The target was a PQQ-like domain-containing protein from Flavobacterium.

Target sequence: MKKIIIFILVISFSCKNRKEKLEYLICKDSVQYWNYEWPRERANYHGFTFSFDKNGKVTKYSFSKVKNKRWIFSDIPDTSIYRWEITNDSILIVMGTKKKIIRYTEDTIYAIDIESNENVYYTRVKGNLHIEKFPKIKIIKDDSLTGKKVDIKPLNI

Starting minibinder sequence: QNTVGNFRVTIDPNDSDDDNAGFKTASERQLAKELLKTLNEESAGEELSDDVIYLKVLLILGIYGKTDDKQVEEDLREIR

Predicted structure:
């Protein structure tokens, strides 16, 4: 009887310890930013950055790796989806998406997306982020153009 | 002057969309979709410059970013 009770208590503390350690890893103090990357081979140009706060709130930013710039575009009225949590079995839930955490370091979380079974990872962003305003884009169809080619000048945005 | 096929594109970094609304009308969004399609076709099989990639990102965010987060992720994953 006593050995079974002690064993159950040890298992319970181990599960809570792992969850709390992962929560502390993700967001230690106030707000922590993480870059989210889906399959490395295909995410060379763009990703997302998430901000995680201690109260379980998350914000999603688009992240251009090419320009090292971020925008906020997730302005869905139902704010209940902007949440994150860690389950006792090491599942990171972010805005309803579920990632099974496989391993981690101080700066990197390696996971598997449960729906797609793809490897994904999060990398810690050091410091604060600068969030860009979205530039105005004007598009004019011009019948005098011959339909040739892409001629894009350097975009200094 | 930025051109893609029969399109002229002006991007003004000093004239921002204060509410980050992207393309506001169905007509503007349709024009942006046609531009993105043309850009993908004309850049196919070529090594993409950083500026072409950035334009593709801006178009995807402007078309879908407020209304269809899944479509944004799918389209961004397909940038080559």
């Amino acid at each position: 009887m006593k050995k079974i009770i002690i064993f159950i208590l040890v298992i319970s503390f181990s599960c809570k310890n792992r969850k709390e350690k992962l929560e502390y890893l993700i967001c230690k103090d106030s707000v922590q930013y993480w870059n989210y990357e889906w399959p490395r081979e295909r995410a060379n140009y763009h990703g997302f950055t998430f901000s995680f706060d201690k109260n379980g709130k998350v914000t999603k930013y688009s992240f251009s790796k090419v320009k090292n710039k971020r925008w906020i575009f997730s302005d869905i009225p139902d704010t209940s989806i902007y949440r994150w949590e860690i389950t006792n079995d090491s599942i990171l839930i972010v805005m309803g998406t579920k990632k099974k955490i496989i391993r981690y370091t101080e700066d990197t979380i390696y996971a598997i997306d449960i729906e797609s079974n793809e490897n994904v990872y999060y990398t810690r962003v050091k410091g604060n982020l600068h969030i860009e305003k979205f530039p105005k884009i004007k598009i004019i169809k011009d019948d005098s153009l011959t339909g040739k080619k892409v001629d894009i000048k350097p975009l200094n945005i | 002057q930025n051109t893609v096929g029969n399109f002229r594109v002006t991007i003004d970094p000093n004239d921002s969309d204060d509410d980050n609304a992207g393309f506001k009308t169905a007509s503007e969004r349709q024009l942006a979709k046609e531009l993105l399609k043309t850009l993908n076709e004309e850049s196919a099989g070529e090594e993409l410059s950083d500026d072409v990639i950035y334009l593709k990102v801006l178009l995807i965010l402007g078309i879908y970013g407020k209304t269809d987060d899944k479509q944004v992720e799918e389209d961004l994953r397909e940038i080559r």

All structures and binding effects described here were computed, and none was measured.

With I11N and Y54F introduced, predicted affinity held about steady, and the starting design remained the template. In the binder's second strand, Asn11 exchanged packing against target Pro135, Ile137, Leu155 and Ile157 for a hydrogen bond to the Asn156 backbone. In its second helix, Phe54 kept target Lys67, Trp71 and Ile157 but lost Leu155. The new bond may have offset some lost packing.

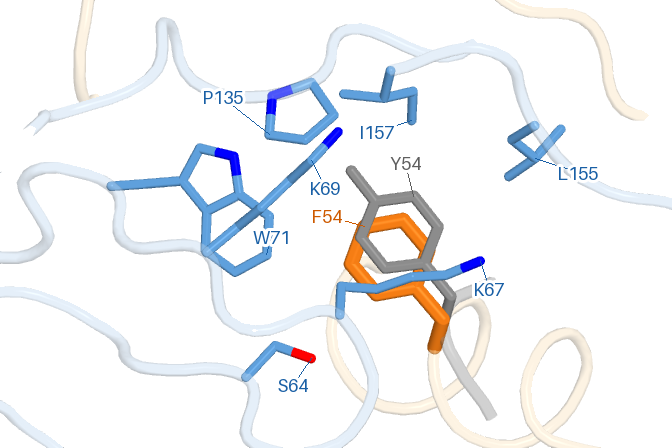
Y54F near target Lys67, Trp71 and Ile157, with the old side chain gray, the new one orange and target residues blue. Throughout, dashed lines are the polar contacts of just the one model drawn; the discussion ignores those that don't recur across predictions.

The computed binding call for L35R was a large loss. Leu35, in the binder's first helix, had rested against target Ile139, and the candidate could not be placed reliably on the target. A charged side chain probably suited this hydrophobic contact poorly, since burying a charge costs its hydration.

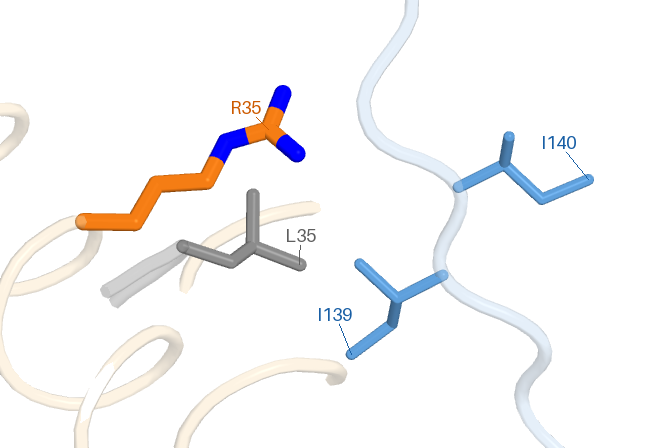
L35R near target Ile139 and Ile140, with the candidate laid onto the template's pose.

In the modelled complex, the R8F, G65Y and R80I variant was strongly affinity-reducing. Binder Arg8, in the second strand, had paired with the backbone of target Ile140, formed a salt bridge with Asp142 and touched Leu145. Binder Gly65, in the second helix, had only grazed target Phe73 and Ser74, as the binder's terminal Arg80 had grazed target Tyr45. No dependable binding geometry emerged, so the responsible substitution could not be identified.

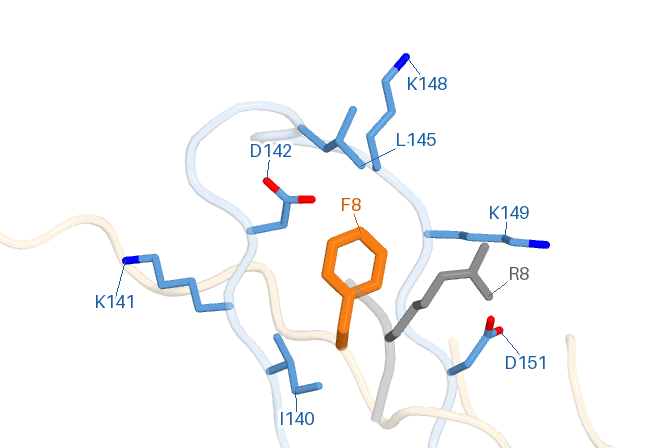
R8F near target Ile140, Asp142 and Leu145.

When R8K alone was applied, predicted binding stayed essentially flat, and the template was retained. Binder Lys8 preserved the backbone bond with target Ile140, the salt bridge with Asp142 and the contact with Leu145, consistent with one long, positive side chain standing in for another.

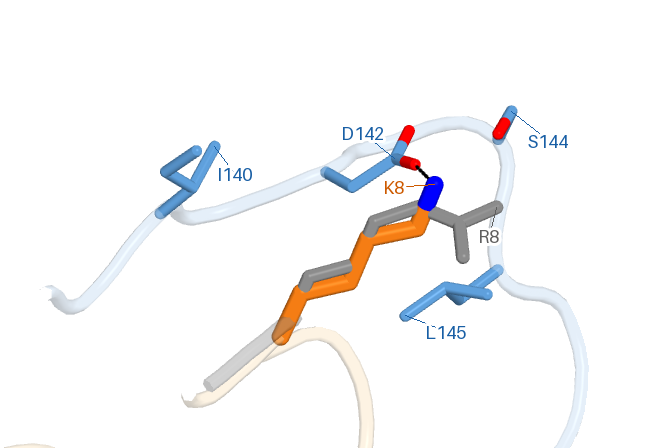
R8K near target Ile140, Asp142, Ser144 and Leu145.

With R8Y, D12Y and L58Y introduced, computed affinity was little changed, and none was kept. Binder Tyr8 lost the salt bridge to target Asp142, but it and binder Tyr12 maintained their backbone bonds with target Ile140 and Lys136. Such strand pairing can accommodate varied side chains. In the binder's second helix, Tyr58 still met target Trp71, Phe134 and Pro135, while trading Ile137 for Leu155 and Ile157.

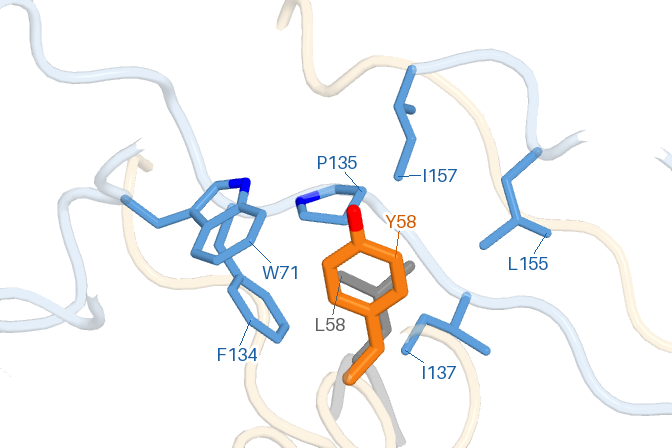
L58Y among target Trp71, Phe134, Pro135 and Ile157.

For E42Y, D50I and L76N, the predicted call was a large loss. Binder Glu42 had lain at the edge of target Lys149 and Val150, binder Asp50 against target Val66, and binder Leu76, in the third helix, against target His46 and Phe48. The candidate gave no trustworthy complex. Polar asparagine may have been a poor partner for those rings, although its effect was not isolated.

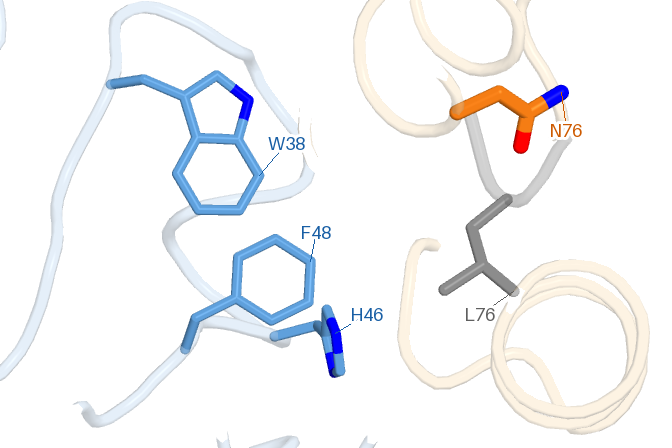
L76N near target Trp38, His46 and Phe48.

The V4I, V9E and D50Y variant was predicted to reduce affinity sharply. In the template's strands, Val4 had packed against target Val150 and Ile152, and Val9 had brushed target Ile137 and Lys138; binder Asp50 had touched target Val66. The candidate's placement was too uncertain to assign new contacts. A charge beside target Ile137 was one possible cause.

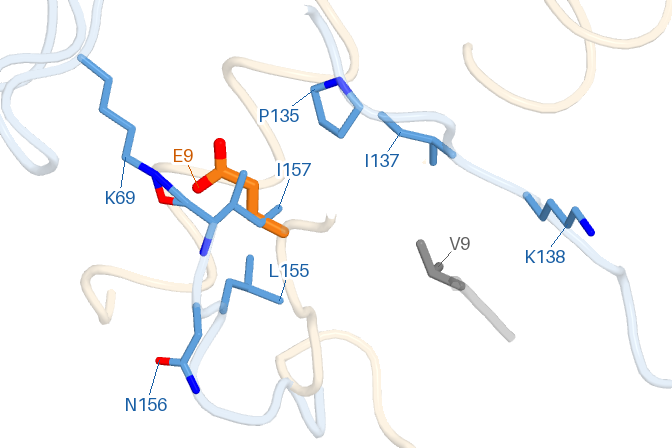
V9E near target Ile137 and Lys138, with the candidate laid onto the template's pose.

When V57P was applied, modelled binding went down. Binder Pro57 touched target His46 as valine had, but nearby binder Asp51 lost its salt bridge with target Lys67 and its packing against Leu155. Proline lacks the amide hydrogen needed within a helix, so it probably disturbed the binder's second helix.

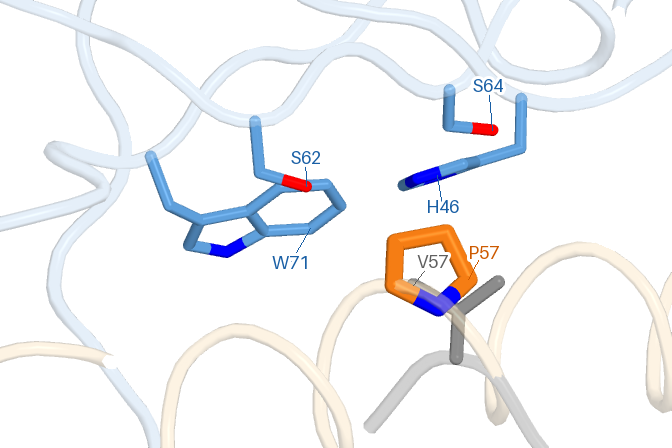
V57P near target His46, Ser62, Ser64 and Trp71.

With V57T and G65R introduced, predicted affinity rose, and this candidate became the template. Binder Thr57 made only marginal contact with target His46, whereas binder Arg65 reached the backbone of target Ile72 with a hydrogen bond that glycine had not made. A salt bridge also appeared between binder Glu34 and target Lys141, although some backbone bonds were lost. Arginine's reach plausibly helped, but the substitutions were not tested separately.

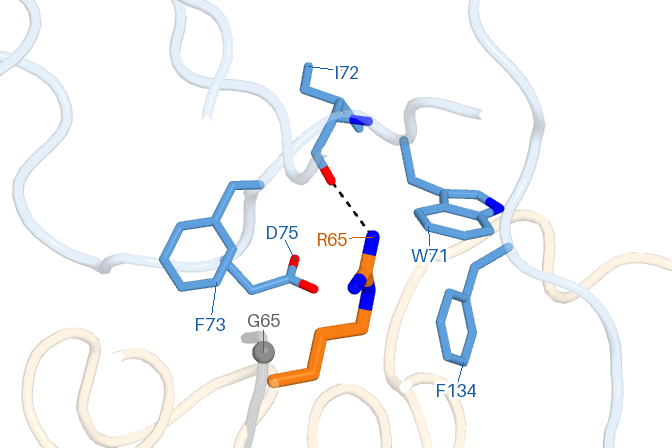
G65R near target Ile72, Phe73 and Asp75.

The computed call for D17V, D18G and D50T was no appreciable change, leaving the template in place. The loop substitutions removed a backbone bond with target Phe134 and a salt bridge with Lys133, while binder Thr50 still touched target Val66. Backbone bonds from binder Gly5 and Asp12 returned and may have compensated.

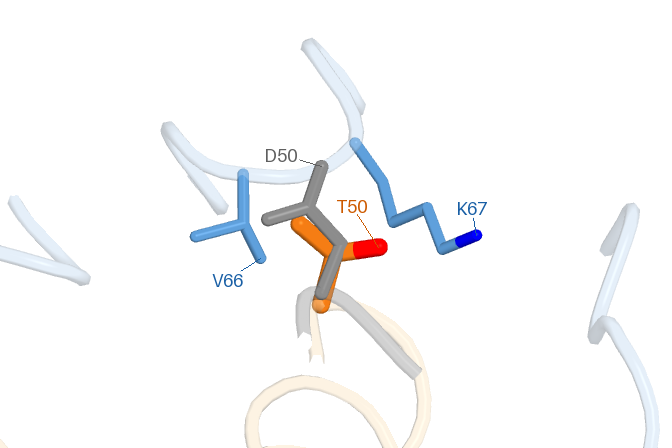
D50T beside target Val66 and Lys67.

For the modelled complex, the N20L, L35Y and D50E variant was affinity-reducing. In the binder loop, Leu20 lost asparagine's faint contacts with target Ile72, Asp75 and Phe134, and neighbouring bonds to target Lys133 and Phe134 disappeared. Binder Tyr35 and Glu50 still met target Ile139 and Val66, respectively, but binder Phe7 lost its hold on target Ile139. Crowding by tyrosine or a rearranged loop could have contributed.

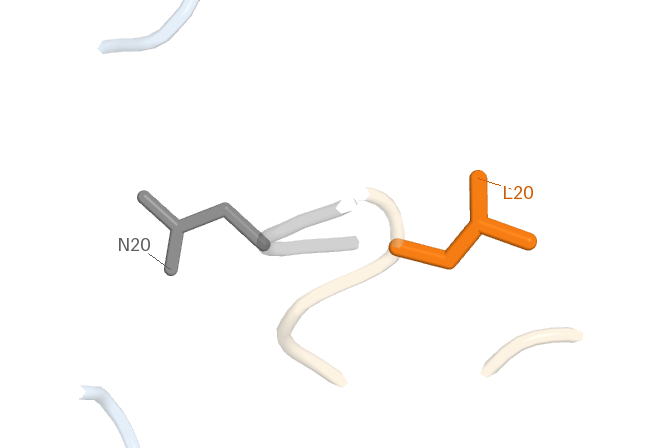
N20L, with the template laid onto the new pose and no target residue close enough to be drawn.

When D69P was applied, predicted binding went up, and the substitution joined the template. Binder Pro69 lay against target Phe73, as aspartate had. Hydrogen bonds from binder Gly5, Asp12 and Asn20 to the target backbone were regained, while that from binder Arg65 to target Ile72 was lost. Proline is often accommodated near the start of a helix, and here it may have steadied the third helix while offering the aromatic ring an uncharged neighbour.

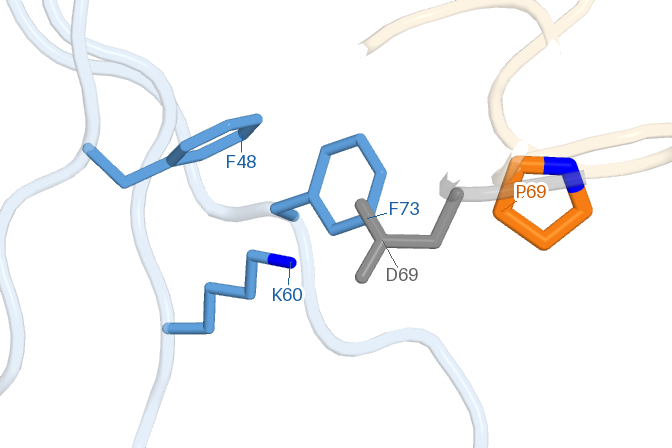
D69P near target Phe48, Lys60 and Phe73.

With I11E and L58W introduced, computed affinity fell steeply. Binder Glu11 gave up packing against target Pro135, Ile137 and Leu155 for hydrogen bonds to the Asn156 and Ile157 backbone. Binder Trp58 gained target Ile137 and Ile157 but lost Trp71. Because asparagine and tyrosine, respectively, had been tolerated at these positions, the added charge, the greater bulk or both may have exceeded what this hydrophobic patch could accept.

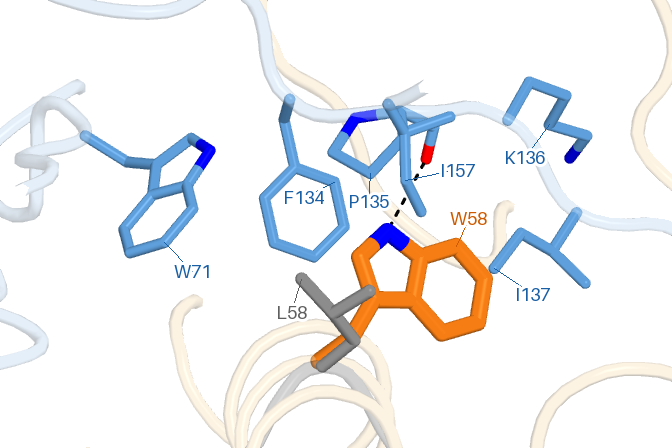
L58W among target Trp71, Phe134, Pro135 and Ile137.

The predicted call for N2R, I53T and G62F was a large loss. In the binder's first strand, Arg2 touched target Leu155 in place of Ile152 and the Lys153 backbone, and binder Thr3 and Gly5 lost their backbone pairing. Binder Thr53 kept target Tyr45 and Val66, and binder Phe62 added packing against target Phe134 and Ile137. That added packing apparently could not make up for the loosened strand.

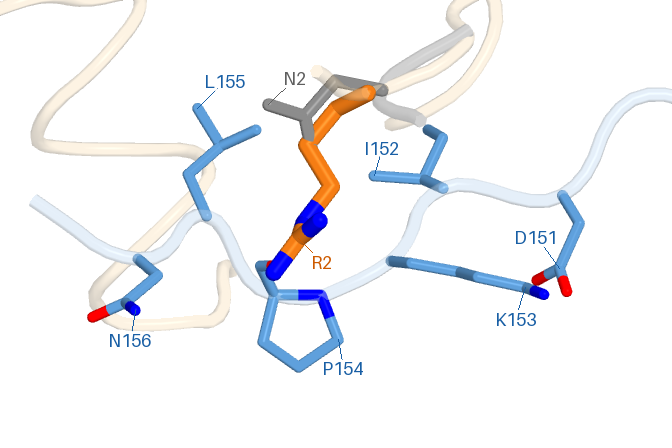
N2R near target Ile152, Lys153 and Leu155.

In the computed complex, the V4F, F23I and R65G variant was markedly affinity-reducing. Binder Phe4 reached target Ile152 as well as Val150, but the flanking backbone bonds to target Asp151 and Lys149 were lost. Binder Ile23 no longer covered target Ile137 and Ile139, and binder Gly65 surrendered arginine's packing and hydrogen bond with target Phe73. Any of these changes could have contributed.

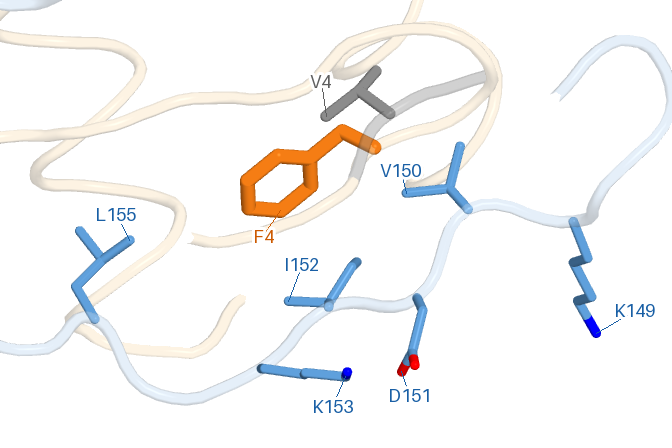
V4F near target Lys149, Val150, Asp151 and Ile152.

When Q1R and I53V were applied, predicted binding stayed about flat, and neither was carried forward. At the binder's terminus, Arg1 made only glancing contact with target Lys153, where glutamine had packed. Binder Val53 retained target Tyr45 and Val66, suggesting that a smaller branched side chain sufficed at this helical position.

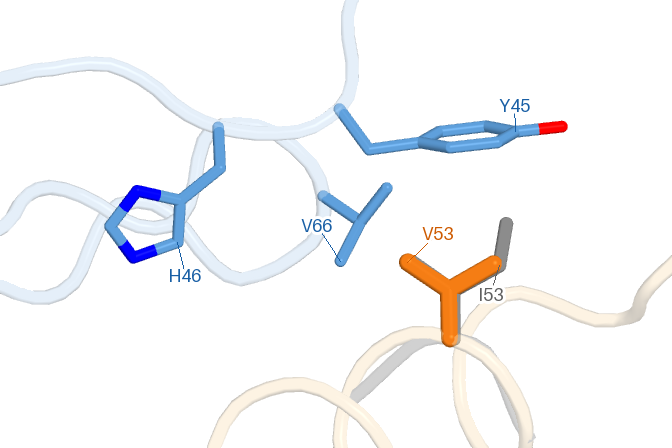
I53V near target Tyr45, His46 and Val66.

With D50I, R65Y and R77H introduced, modelled affinity fell. Binder Ile50 touched target Lys67 in addition to Val66. Binder Tyr65 lay against target Phe73 and Ser74 without arginine's hydrogen bond to the backbone, and binder His77, in the third helix, gained a hydrogen bond to target Trp38 but lacked the salt bridge with Glu118. The arginines' polar interactions may have been worth more than their replacements.

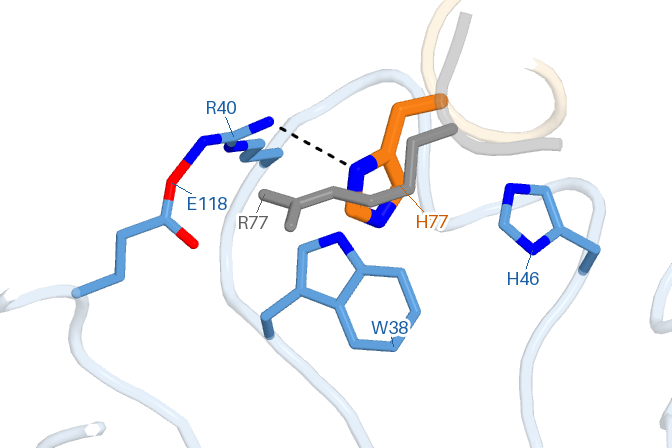
R77H near target Trp38 and Glu118.

The computed call for D19P, E42A and V72A was a gain, and the candidate became the template. In the binder loop, Pro19 packed against target Lys133, where aspartate had had no lasting contact, and binder Asn14 engaged target Phe134, Pro135 and Lys136. Binder Ala42 lost target Lys148, while binder Ala72 kept target Phe73. Proline may have favored a useful loop conformation, although the gain could be assigned only to the combination.

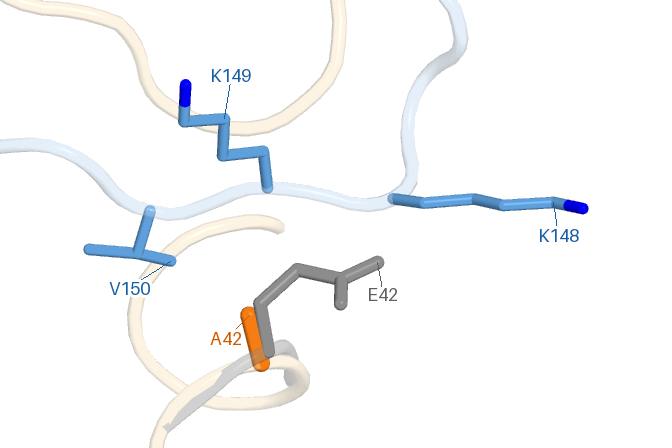
E42A near target Lys148, Lys149 and Val150.

The R8K, D12E and K66G variant was predicted to be roughly affinity-neutral and was not adopted. Binder Lys8 and Glu12 kept their backbone bonds with target Ile140 and Lys136, although lysine here touched target Leu145 and made no salt bridge with Asp142. Binder Gly66 lost only a marginal contact with target Asp75. Backbone pairing again seemed to matter more than these side chains.

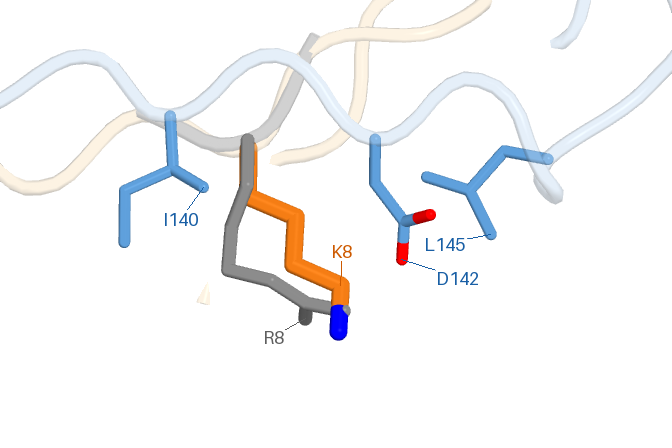
R8K near target Ile140, Asp142 and Leu145.

The best design overall carried D19P, E42A, V57T, G65R, D69P and V72A. It was predicted to bind far better than the starting design, and its interface was modelled with confidence.

Final minibinder sequence: QNTVGNFRVTIDPNDSDDPNAGFKTASERQLAKELLKTLNEASAGEELSDDVIYLKTLLILGIYRKTDPKQAEEDLREIR

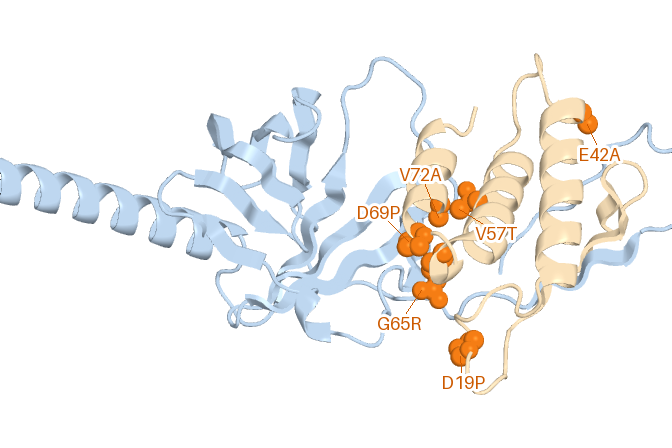
The whole final complex, with the target pale blue, the binder pale orange and side chains that differ from the start as orange spheres.

The predictions favored a binder whose residues 2 to 12 formed backbone hydrogen bonds along the target segment from Lys136 to Lys153. Binder positions 8 and 12 accepted several side chains while that pairing held. Hydrophobic residues flanked it, with binder Phe7, Phe23, Leu31 and Leu35 around target Ile139, and binder Val4 and Leu39 against target Val150. In the binder's second helix, an aromatic residue at 54, leucine or tyrosine at 58 and leucine at 61 covered the patch around target Trp71 and Phe134, while binder Asp51 paired with target Lys67.

The favored design also placed Arg65 against target Phe73 and Asp75, binder Leu76 against target His46, and binder Arg77 against target Trp38 and Glu118. Proline was favored on its own at binder position 69, and as part of a combination at 19. The clearest things to avoid were arginine at binder position 35 and proline within the helix at 57. Less certainly, because they were tested only in combinations, the predictions disfavored glutamate at binder positions 9 and 11, tryptophan at 58, tyrosine at 65, and larger side chains at 2 and 4, where lost strand pairing accompanied both N2R and V4F.